# Editing an antibody Fv against an HTH cro/C1-type domain

Target, an HTH cro/C1-type domain-containing protein from Paracoccaceae: MAKLNKYLEAAKLGQAVFSESIGVTQATVSRLARGKMVPSLELALAIEVVTNGAVPVSSWVTPQPANPSSDIIQEAS

Starting Fv: VH: QVQLQQPGSELVRPGASVKLSCKASGYTLTDYLIHWVKQRPGQGLEWIGNIMADSGSTNYNEKFKRKATLTVDTSSNTAYMELSSLTSEDSAVYFCTVLSLIYWGQGTSVTVSS VL: DVVMTQTPLSLPVSLGDQASISCRSSQSLVDSNGYTQLHWYLQKPGQSPKLLIYKASNLFSGVPDRFSGSGSGTDFTLKISRVEAEDLGVYFCSQRLQSPPTFGGGTKLEIK

Predicted structure:
């Protein structure tokens, strides 16, 4: 749930308008805004460009919350 | 990593048609709006049009409406531009580009020669 | 269509020189949200255009800080503080505020 959702709300931008400006489908914008997708580096940079830095690439690198199941069963590489 | 793959060159005869390909790798093309841009040797860049790959919806520069036809083949993850009734004025490099004209393919050089 | 006019058409330099390229648009490029929709690209020989500066003054990722952009409205400038060999090529300004997107005619940065 990223700065993107907050940016769109603050700017009063619909997802359809934003999707056209960055050049992706509205469904892709919806997944990004709901946190159901982590963008590729290329898409993250395009979002940074289109939002004039308000949603920087760094906003997609969130601290990894601990997953108890993952911690038990694997060495993180 | 997102890449747009275009063939390097096409040699075609006047009056014929050519279908230029732009194959996406590293992502699913149907998530993107694909733009096409023309560059004649020693000249600037001209926007031809775009296609939203999921819907097939297109927008054309009026200058190219009777010259170019944009399509997408989702099964091959490839966008196409067909140029019709080729003349020497169509000899140029043609780029596909995505994400607000930030990421470009390497371009296909089309040579129309009799 | 929005006309984008670049000067000079050719800019011969020595390595280490400062360089300055001008772009003018036939209409204001400020959008309804106050952003300036003017962008700069470099096209090296045999390559596709690469984004350098977006929205007049913001360096794209990986672009050295010897590049800078300025201006608003209709008059814009790209500057290179010390030209390096990798900077040689053709520079284009562009706008995407009005359809169709349009580009300047280019400025070739080349060695004297």
């Amino acid at each position: 749930m990223a700065k993107l959702n907050k940016y769109l709300e603050a700017a009063k931008l619909g997802q359809a308008v934003f999707s056209e400006s960055i050049g992706v489908t509205q469904a892709t914008v919806s997944r990004l805004a709901r946190g159901k997708m982590v963008p590729s580096l290329e898409l993250a940079l395009a979002i940074e460009v289109v939002t004039n830095g308000a949603v920087p690439v760094s906003s997609w690198v969130t601290p990894q919350p601990a997953n108890p199941s993952s911690d038990i069963i694997q060495e993180a590489s | 990593q997102v890449q747009l793959q275009q063939p390097g060159s096409e040699l075609v005869r006047p009056g014929a048609s050519v279908k230029l390909s732009c194959k996406a790798s590293g992502y699913t093309l149907t998530d993107y709006l694909i733009h096409w841009v023309k560059q004649r040797p020693g000249q600037g860049l001209e926007w031809i049009g775009n296609i939203m790959a999921d819907s097939g919806s297109t927008n054309y520069n009026e200058k190219f409406k009777r010259k170019a036809t944009l399509t997408v083949d989702t099964s091959s993850n490839t966008a196409y531009m067909e140029l019709s009734s080729l003349t020497s004025e169509d000899s140029a490099v043609y780029f596909c580009t995505v994400l607000s004209l930030i990421y470009w393919g390497q371009g296909t050089s089309v040579t129309v020669s009799s | 269509d929005v006309v984008m006019t670049q000067t000079p058409l050719s800019l011969p330099v020595s390595l280490g020189d400062q360089a300055s390229i001008s772009c003018r648009s036939s209409q204001s490029l400020v959008d309804s949200n106050g952003y300036t929709q003017l962008h700069w690209y470099l096209q090296k020989p045999g390559q596709s255009p690469k984004l350098l500066i977006y929205k007049a003054s913001n360096l794209f990722s990986g672009v050295p800080d010897r590049f800078s952009g300025s201006g608003s409205g209709t008059d814009f400038t790209l500057k290179i503080s010390r030209v390096e060999a990798e900077d040689l090529g053709v520079y284009f300004c562009s706008q995407r505020l009005q359809s169709p997107p349009t580009f300047g005619g280019g400025t070739k940065l080349e060695i004297k």

The site includes a helical stretch where nonpolar L43, L45, A46, V49 and V50 lie among acidic E42 and E48, followed by N52 in a loop. Another segment runs from helical S21 and I22 into the loop G23–T25. Target residues carry no prefix, while H: and L: mark the binder's heavy and light chains, each numbered sequentially.

All structures and effects here are the expectations of a structure prediction model, and real binding may differ. Each variant is built on and compared with the template, the best design so far.

## Variant 1

The edits H:S100→A and L:N33→L are predicted to boost binding. In CDR-H3, alanine gives up serine's hydrogen bond to the S21 backbone but keeps the main-chain bond with I22, and L:R96 now bonds to S21 instead. In CDR-L1, leucine reaches A11, whereas asparagine has no stable partner. The added nonpolar contact may help, though neither edit is tested alone. Both enter the template.

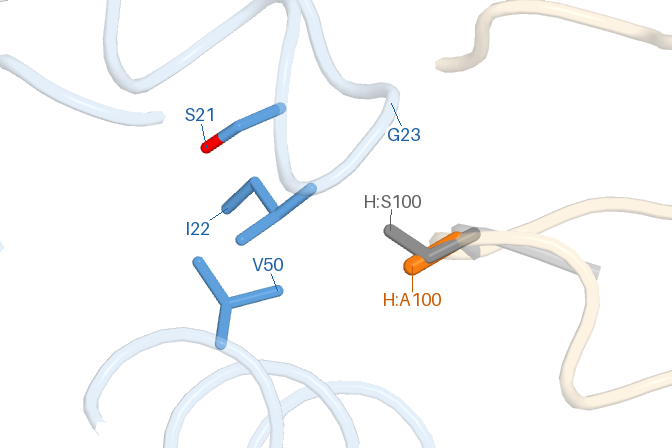
H:S100→A beside S21, I22, G23 and V50, with the old side chain gray, the new one orange and target residues blue. In every panel, a dashed line is a polar contact in that particular model; some don't hold up in repeat predictions, and the text doesn't count them.

## Variant 2

Combining H:L99→Y with L:S61→L is predicted to diminish binding sharply. In the template, H:L99 of CDR-H3 nestles against E42, L43 and A46, and L:S61 of CDR-L2 rests on L45. The variant cannot be placed reliably on the target, so its contacts are unknown. Tyrosine may be too bulky for the leucine's space. The template stands.

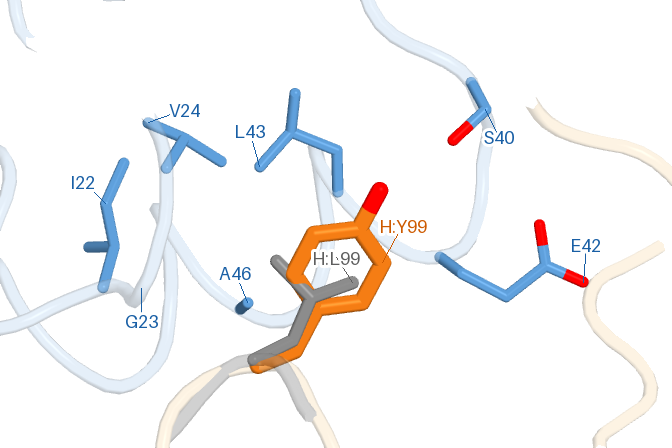
H:L99→Y among target residues including E42, L43 and A46.

## Variant 3

Together, H:M52→F, H:L99→F, H:Y103→I and L:Y54→I are predicted to diminish binding greatly. The original residues span the site: H:M52 of CDR-H2 covers V24 and T25, H:L99 and H:Y103 meet the helix around E42, and framework L:Y54 lies against V49. No dependable complex emerges. All the replacements are hydrophobic, which suggests that shape matters as well as nonpolar character. None is kept.

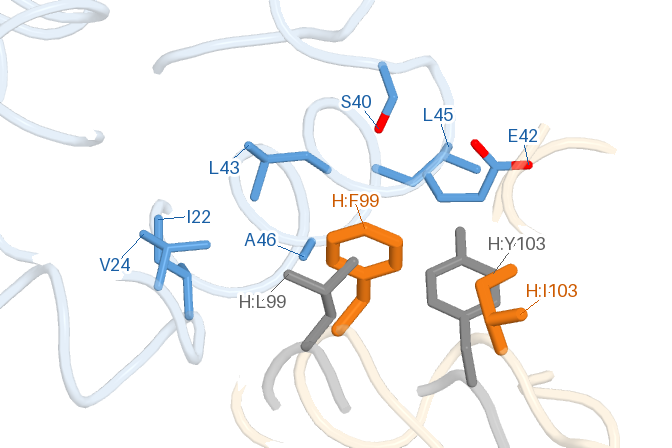
H:L99→F and H:Y103→I near E42, L43, L45 and A46.

## Variant 4

With H:L99→F and L:L33→F, predicted binding again diminishes steeply. Rigid rings replace the leucines that meet the E42–A46 stretch and A11, and the binding arrangement becomes uncertain. An aromatic residue at H:99 is shared with variants 2 and 3, making it the likelier cause, though it is never isolated. Both leucines stay.

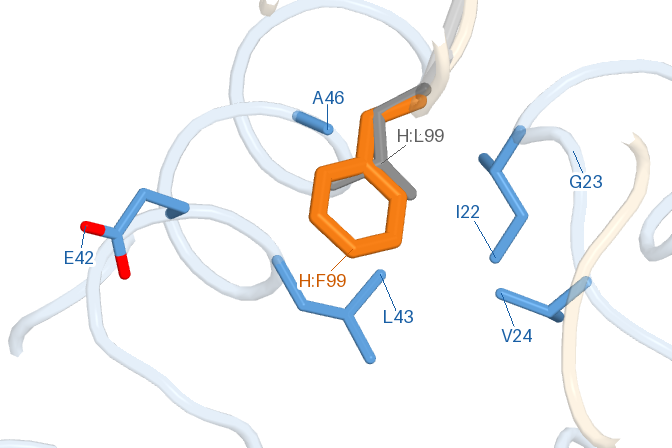
H:L99→F with I22, V24, E42, L43 and A46.

## Variant 5

The set H:A100→S, H:Y103→N, L:Y35→H and L:N58→L is predicted to diminish binding markedly. Serine bonds to the backbone of S21 and I22, but asparagine at H:103 only grazes E42, where tyrosine sits snugly. N52 loses its packing with L:Y35 and its hydrogen bond with L:N58, as both replacements scarcely reach it.

H:D31 gains a bond to T28, while L:S61 leaves L45 and L:R96 releases S21. Thinner contact along the helix and at N52 plausibly explains the result, and the edits are dropped.

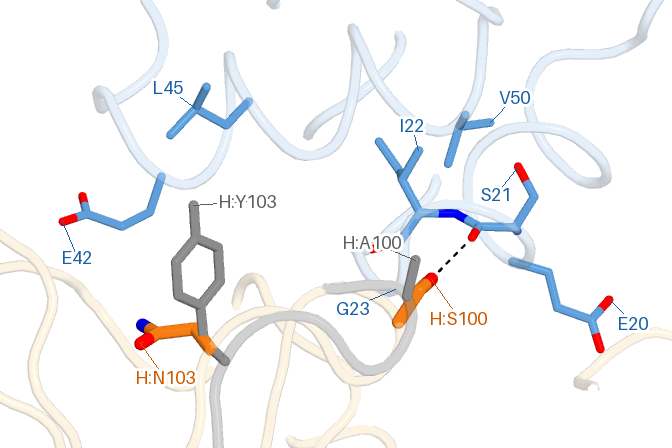
H:A100→S and H:Y103→N with S21, I22, E42 and L45.

## Variant 6

Introducing H:L29→I, H:L33→R, H:A53→G and L:Y35→D is predicted to boost binding. In CDR-L1, aspartate keeps tyrosine's contact with N52 and adds a hydrogen bond, a natural pairing of carboxylate and amide. In CDR-H1, arginine holds G23 as leucine does, through packing and a main-chain bond. H:29 and H:53 have no lasting target contact before or after.

The N52 bond is the most visible gain, but the credit cannot be divided. All four edits join the template, despite the loss of the bonds from H:D31 to T25 and from L:R96 to S21.

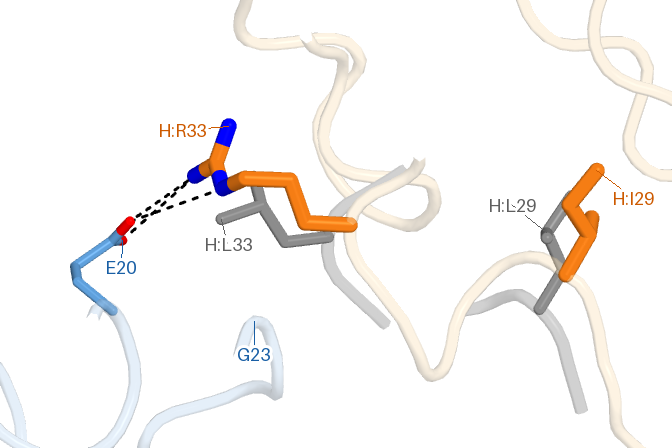
H:L33→R and H:L29→I, shown with E20 and G23.

## Variant 7

The pair H:L99→K and H:I102→R is predicted to diminish binding severely. The template's two CDR-H3 residues share A46, with H:I102 extending to V49. Positive charges might seem suited to nearby E42, yet the variant finds no well-defined position. The cost of burying charge against a largely nonpolar surface is a likely reason. Neither edit is retained.

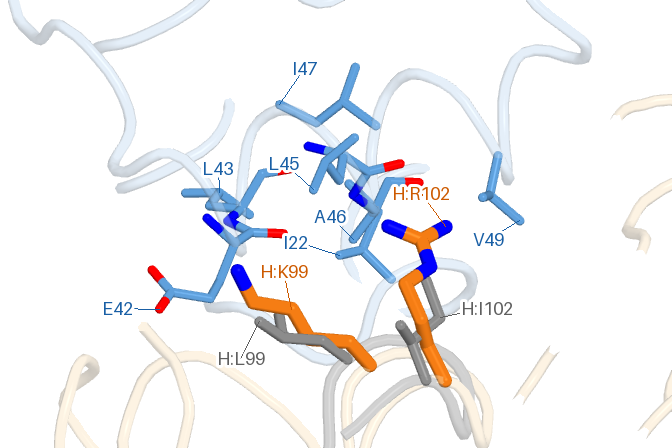
H:L99→K and H:I102→R, overlaid on the template's pose, near E42, L43, A46 and V49.

## Variant 8

Making H:A100→I, L:K55→H, L:F60→G and L:R96→E greatly diminishes predicted binding. In the template, H:A100 bonds to I22, L:K55 engages V50 and N52, L:F60 covers L45 and V49, and L:R96 of CDR-L3 brushes S21. The variant's placement is unreliable. Glycine removes a hydrophobic cover and isoleucine may crowd a close backbone approach, so several causes are plausible. The template is unchanged.

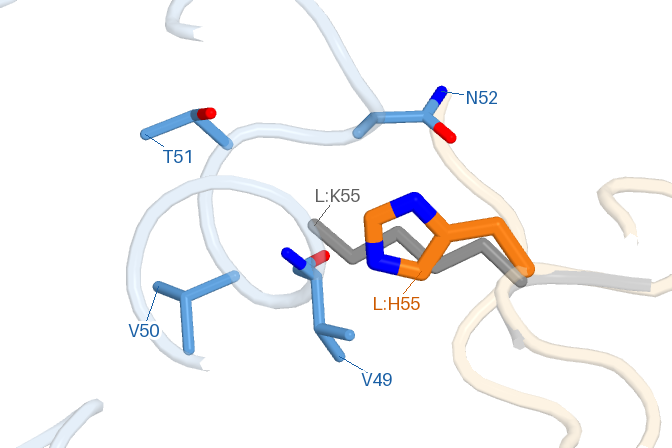
L:K55→H, overlaid on the template's pose, beside V49, V50, T51 and N52.

## Variant 9

The CDR-L2 edits L:K55→N and L:S61→W leave predicted binding about the same. Lysine lies against V50 and N52 and bonds to the V50 backbone, whereas asparagine bonds to the V49 backbone and to N52. Tryptophan meets L45 just as serine does, and L:Y54 gains a bond to E48. The new contacts appear only to offset the old, so the template stays.

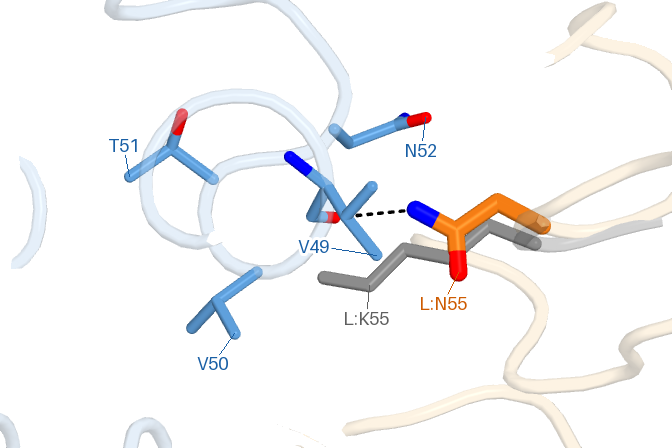
L:K55→N beside V49, V50, T51 and N52.

## Variant 10

For H:Y32→L with L:K55→V, little change in binding is predicted. In CDR-H1, tyrosine's contact with V24 gives way to a glancing one with G23. Valine keeps N52 but loses V50, and H:L99 slips off A46. New hydrogen bonds from H:Y27 to S40 and from L:Y54 to E48 may compensate. Neither original side chain seems essential, but the edits are not adopted.

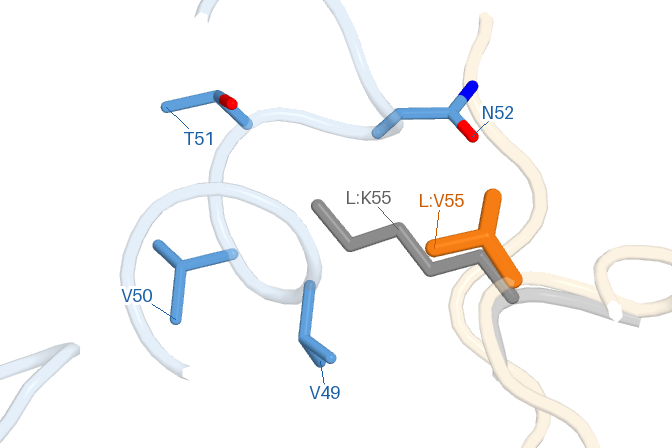
L:K55→V next to V49, V50, T51 and N52.

## Variant 11

L:K55→Q and L:S61→E are predicted to leave binding essentially level. Glutamine extends lysine's V50 backbone bond with bonds to the V49 backbone and N52, though it no longer packs against V50. Glutamate maintains the L45 contact, and L:Y54 engages E48. Extra hydrogen bonds bring no clear gain, perhaps because they replace bonds to water. The template is retained.

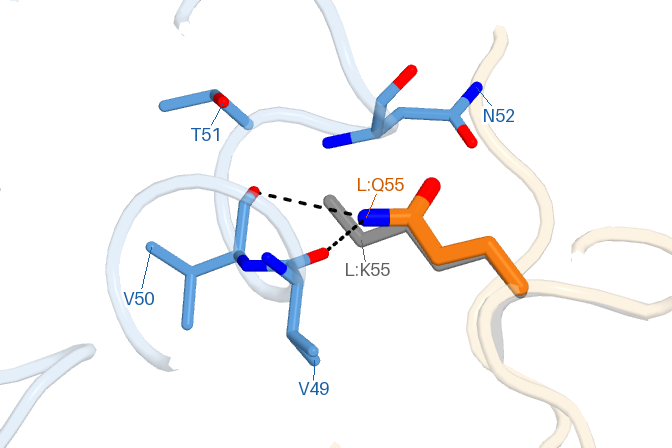
L:K55→Q with the V49–N52 segment.

## Variant 12

H:L99→I together with L:F60→Y is predicted to diminish binding drastically. The template's leucine fits against E42, L43 and A46 and its phenylalanine against L45 and V49, while the variant yields no trustworthy arrangement. The edits merely shift a branch point and add a hydroxyl, suggesting that at least one of these positions needs a very exact fit. Both are discarded.

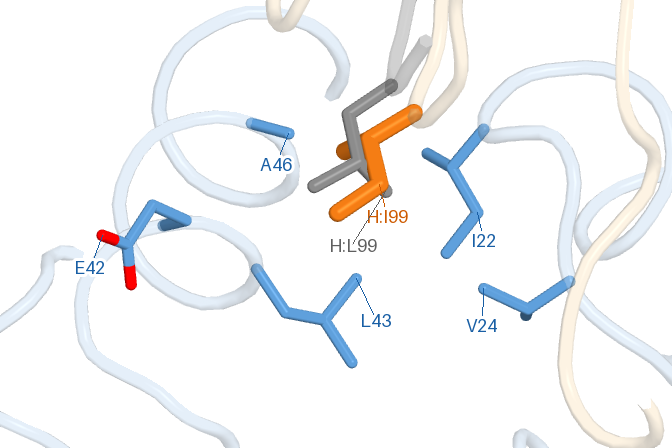
H:L99→I among I22, V24, E42, L43 and A46.

## Variant 13

With H:Y32→S, H:A100→Y, L:Y54→L and L:F60→L, binding is predicted to diminish substantially. The edits remove aromatic rings that meet V24, V49 and L45, and put a large one where the main chain bonds to I22. The resulting complex is too uncertain to read, so lost packing and crowding both remain possible. Nothing is carried forward.

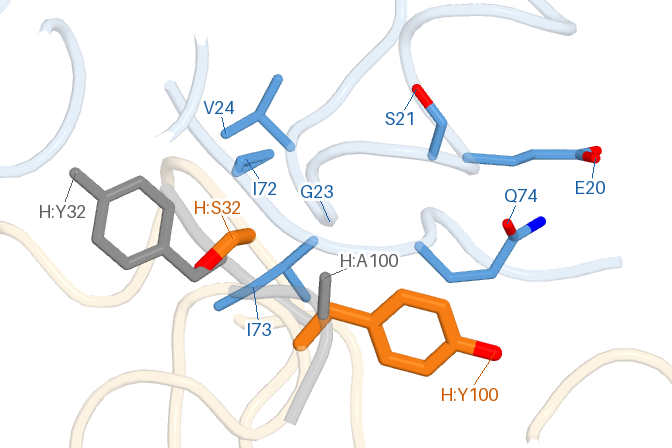
H:A100→Y and H:Y32→S with target residues including E20, S21, G23 and V24.

## Variant 14

The edits L:Y54→R and L:R96→G are predicted to diminish binding. Arginine still lies against V49, though it may suit that nonpolar residue less well than tyrosine's ring. Glycine loses only a faint contact with S21. Elsewhere, L:L33 leaves A11 and L:D35 loses its packing with N52, so part of the cost may arise indirectly through CDR-L1. The template remains.

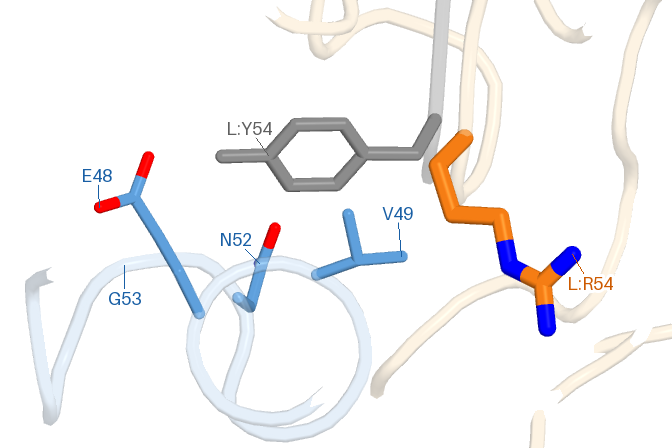
L:Y54→R near E48, V49, N52 and G53.

## Variant 15

The reversions H:R33→L, H:A100→S, L:L33→N and L:D35→Y are predicted to diminish binding strongly. The G23 contacts persist, serine regains S21, and H:D31 recovers its T25 bond and a salt bridge with target R31. However, L:33 loses A11, L:35 loses its N52 hydrogen bond, and L:K55 no longer presses against V50. Only H:I29 and H:G53 still differ from the start, so those two alone cannot sustain the earlier gains. The reversions are not kept.

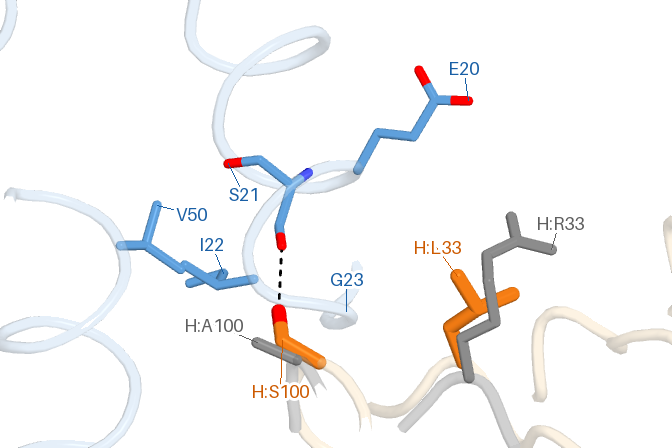
H:A100→S and H:R33→L with S21, I22, G23 and V50.

## The resulting design

The best design is variant 6, which carries H:L29→I, H:L33→R, H:A53→G, H:S100→A, L:N33→L and L:Y35→D. Together these edits are predicted to boost binding greatly over the start, and the interface is modelled with confidence.

Final Fv: VH: QVQLQQPGSELVRPGASVKLSCKASGYTITDYRIHWVKQRPGQGLEWIGNIMGDSGSTNYNEKFKRKATLTVDTSSNTAYMELSSLTSEDSAVYFCTVLALIYWGQGTSVTVSS VL: DVVMTQTPLSLPVSLGDQASISCRSSQSLVDSLGDTQLHWYLQKPGQSPKLLIYKASNLFSGVPDRFSGSGSGTDFTLKISRVEAEDLGVYFCSQRLQSPPTFGGGTKLEIK

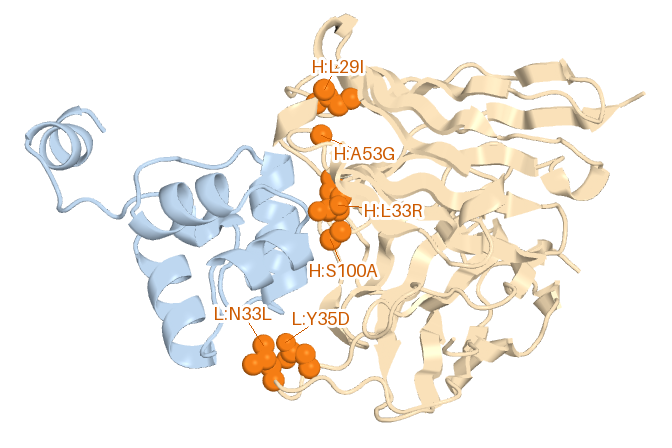
The whole final complex, with the target pale blue, the binder pale orange and side chains that differ from the start as orange spheres.

## What the target wants from a binder

The predictions favor closely fitted hydrophobic cover along the E42–V49 helix: leucine at H:99, isoleucine at H:102, and aromatic rings at H:Y103, L:Y54 and L:F60. They also favor main-chain hydrogen bonds to I22 and G23 from H:100 and H:33, with a small alanine at H:100. On the light chain, the preferred combination has leucine at L:33 against A11 and polar partners for N52 at L:D35 and L:N58. L:55 and L:61 accept varied side chains without a clear predicted gain.

The predictions argue against aromatic, charged or β-branched residues at H:99, charge at H:102, bulk at H:100, and replacement of the rings along the helix. Because these edits all occur in combinations, each preference is an inference. Overall, the modelled interface appears to depend more on preserving nonpolar fit than on accumulating hydrogen bonds.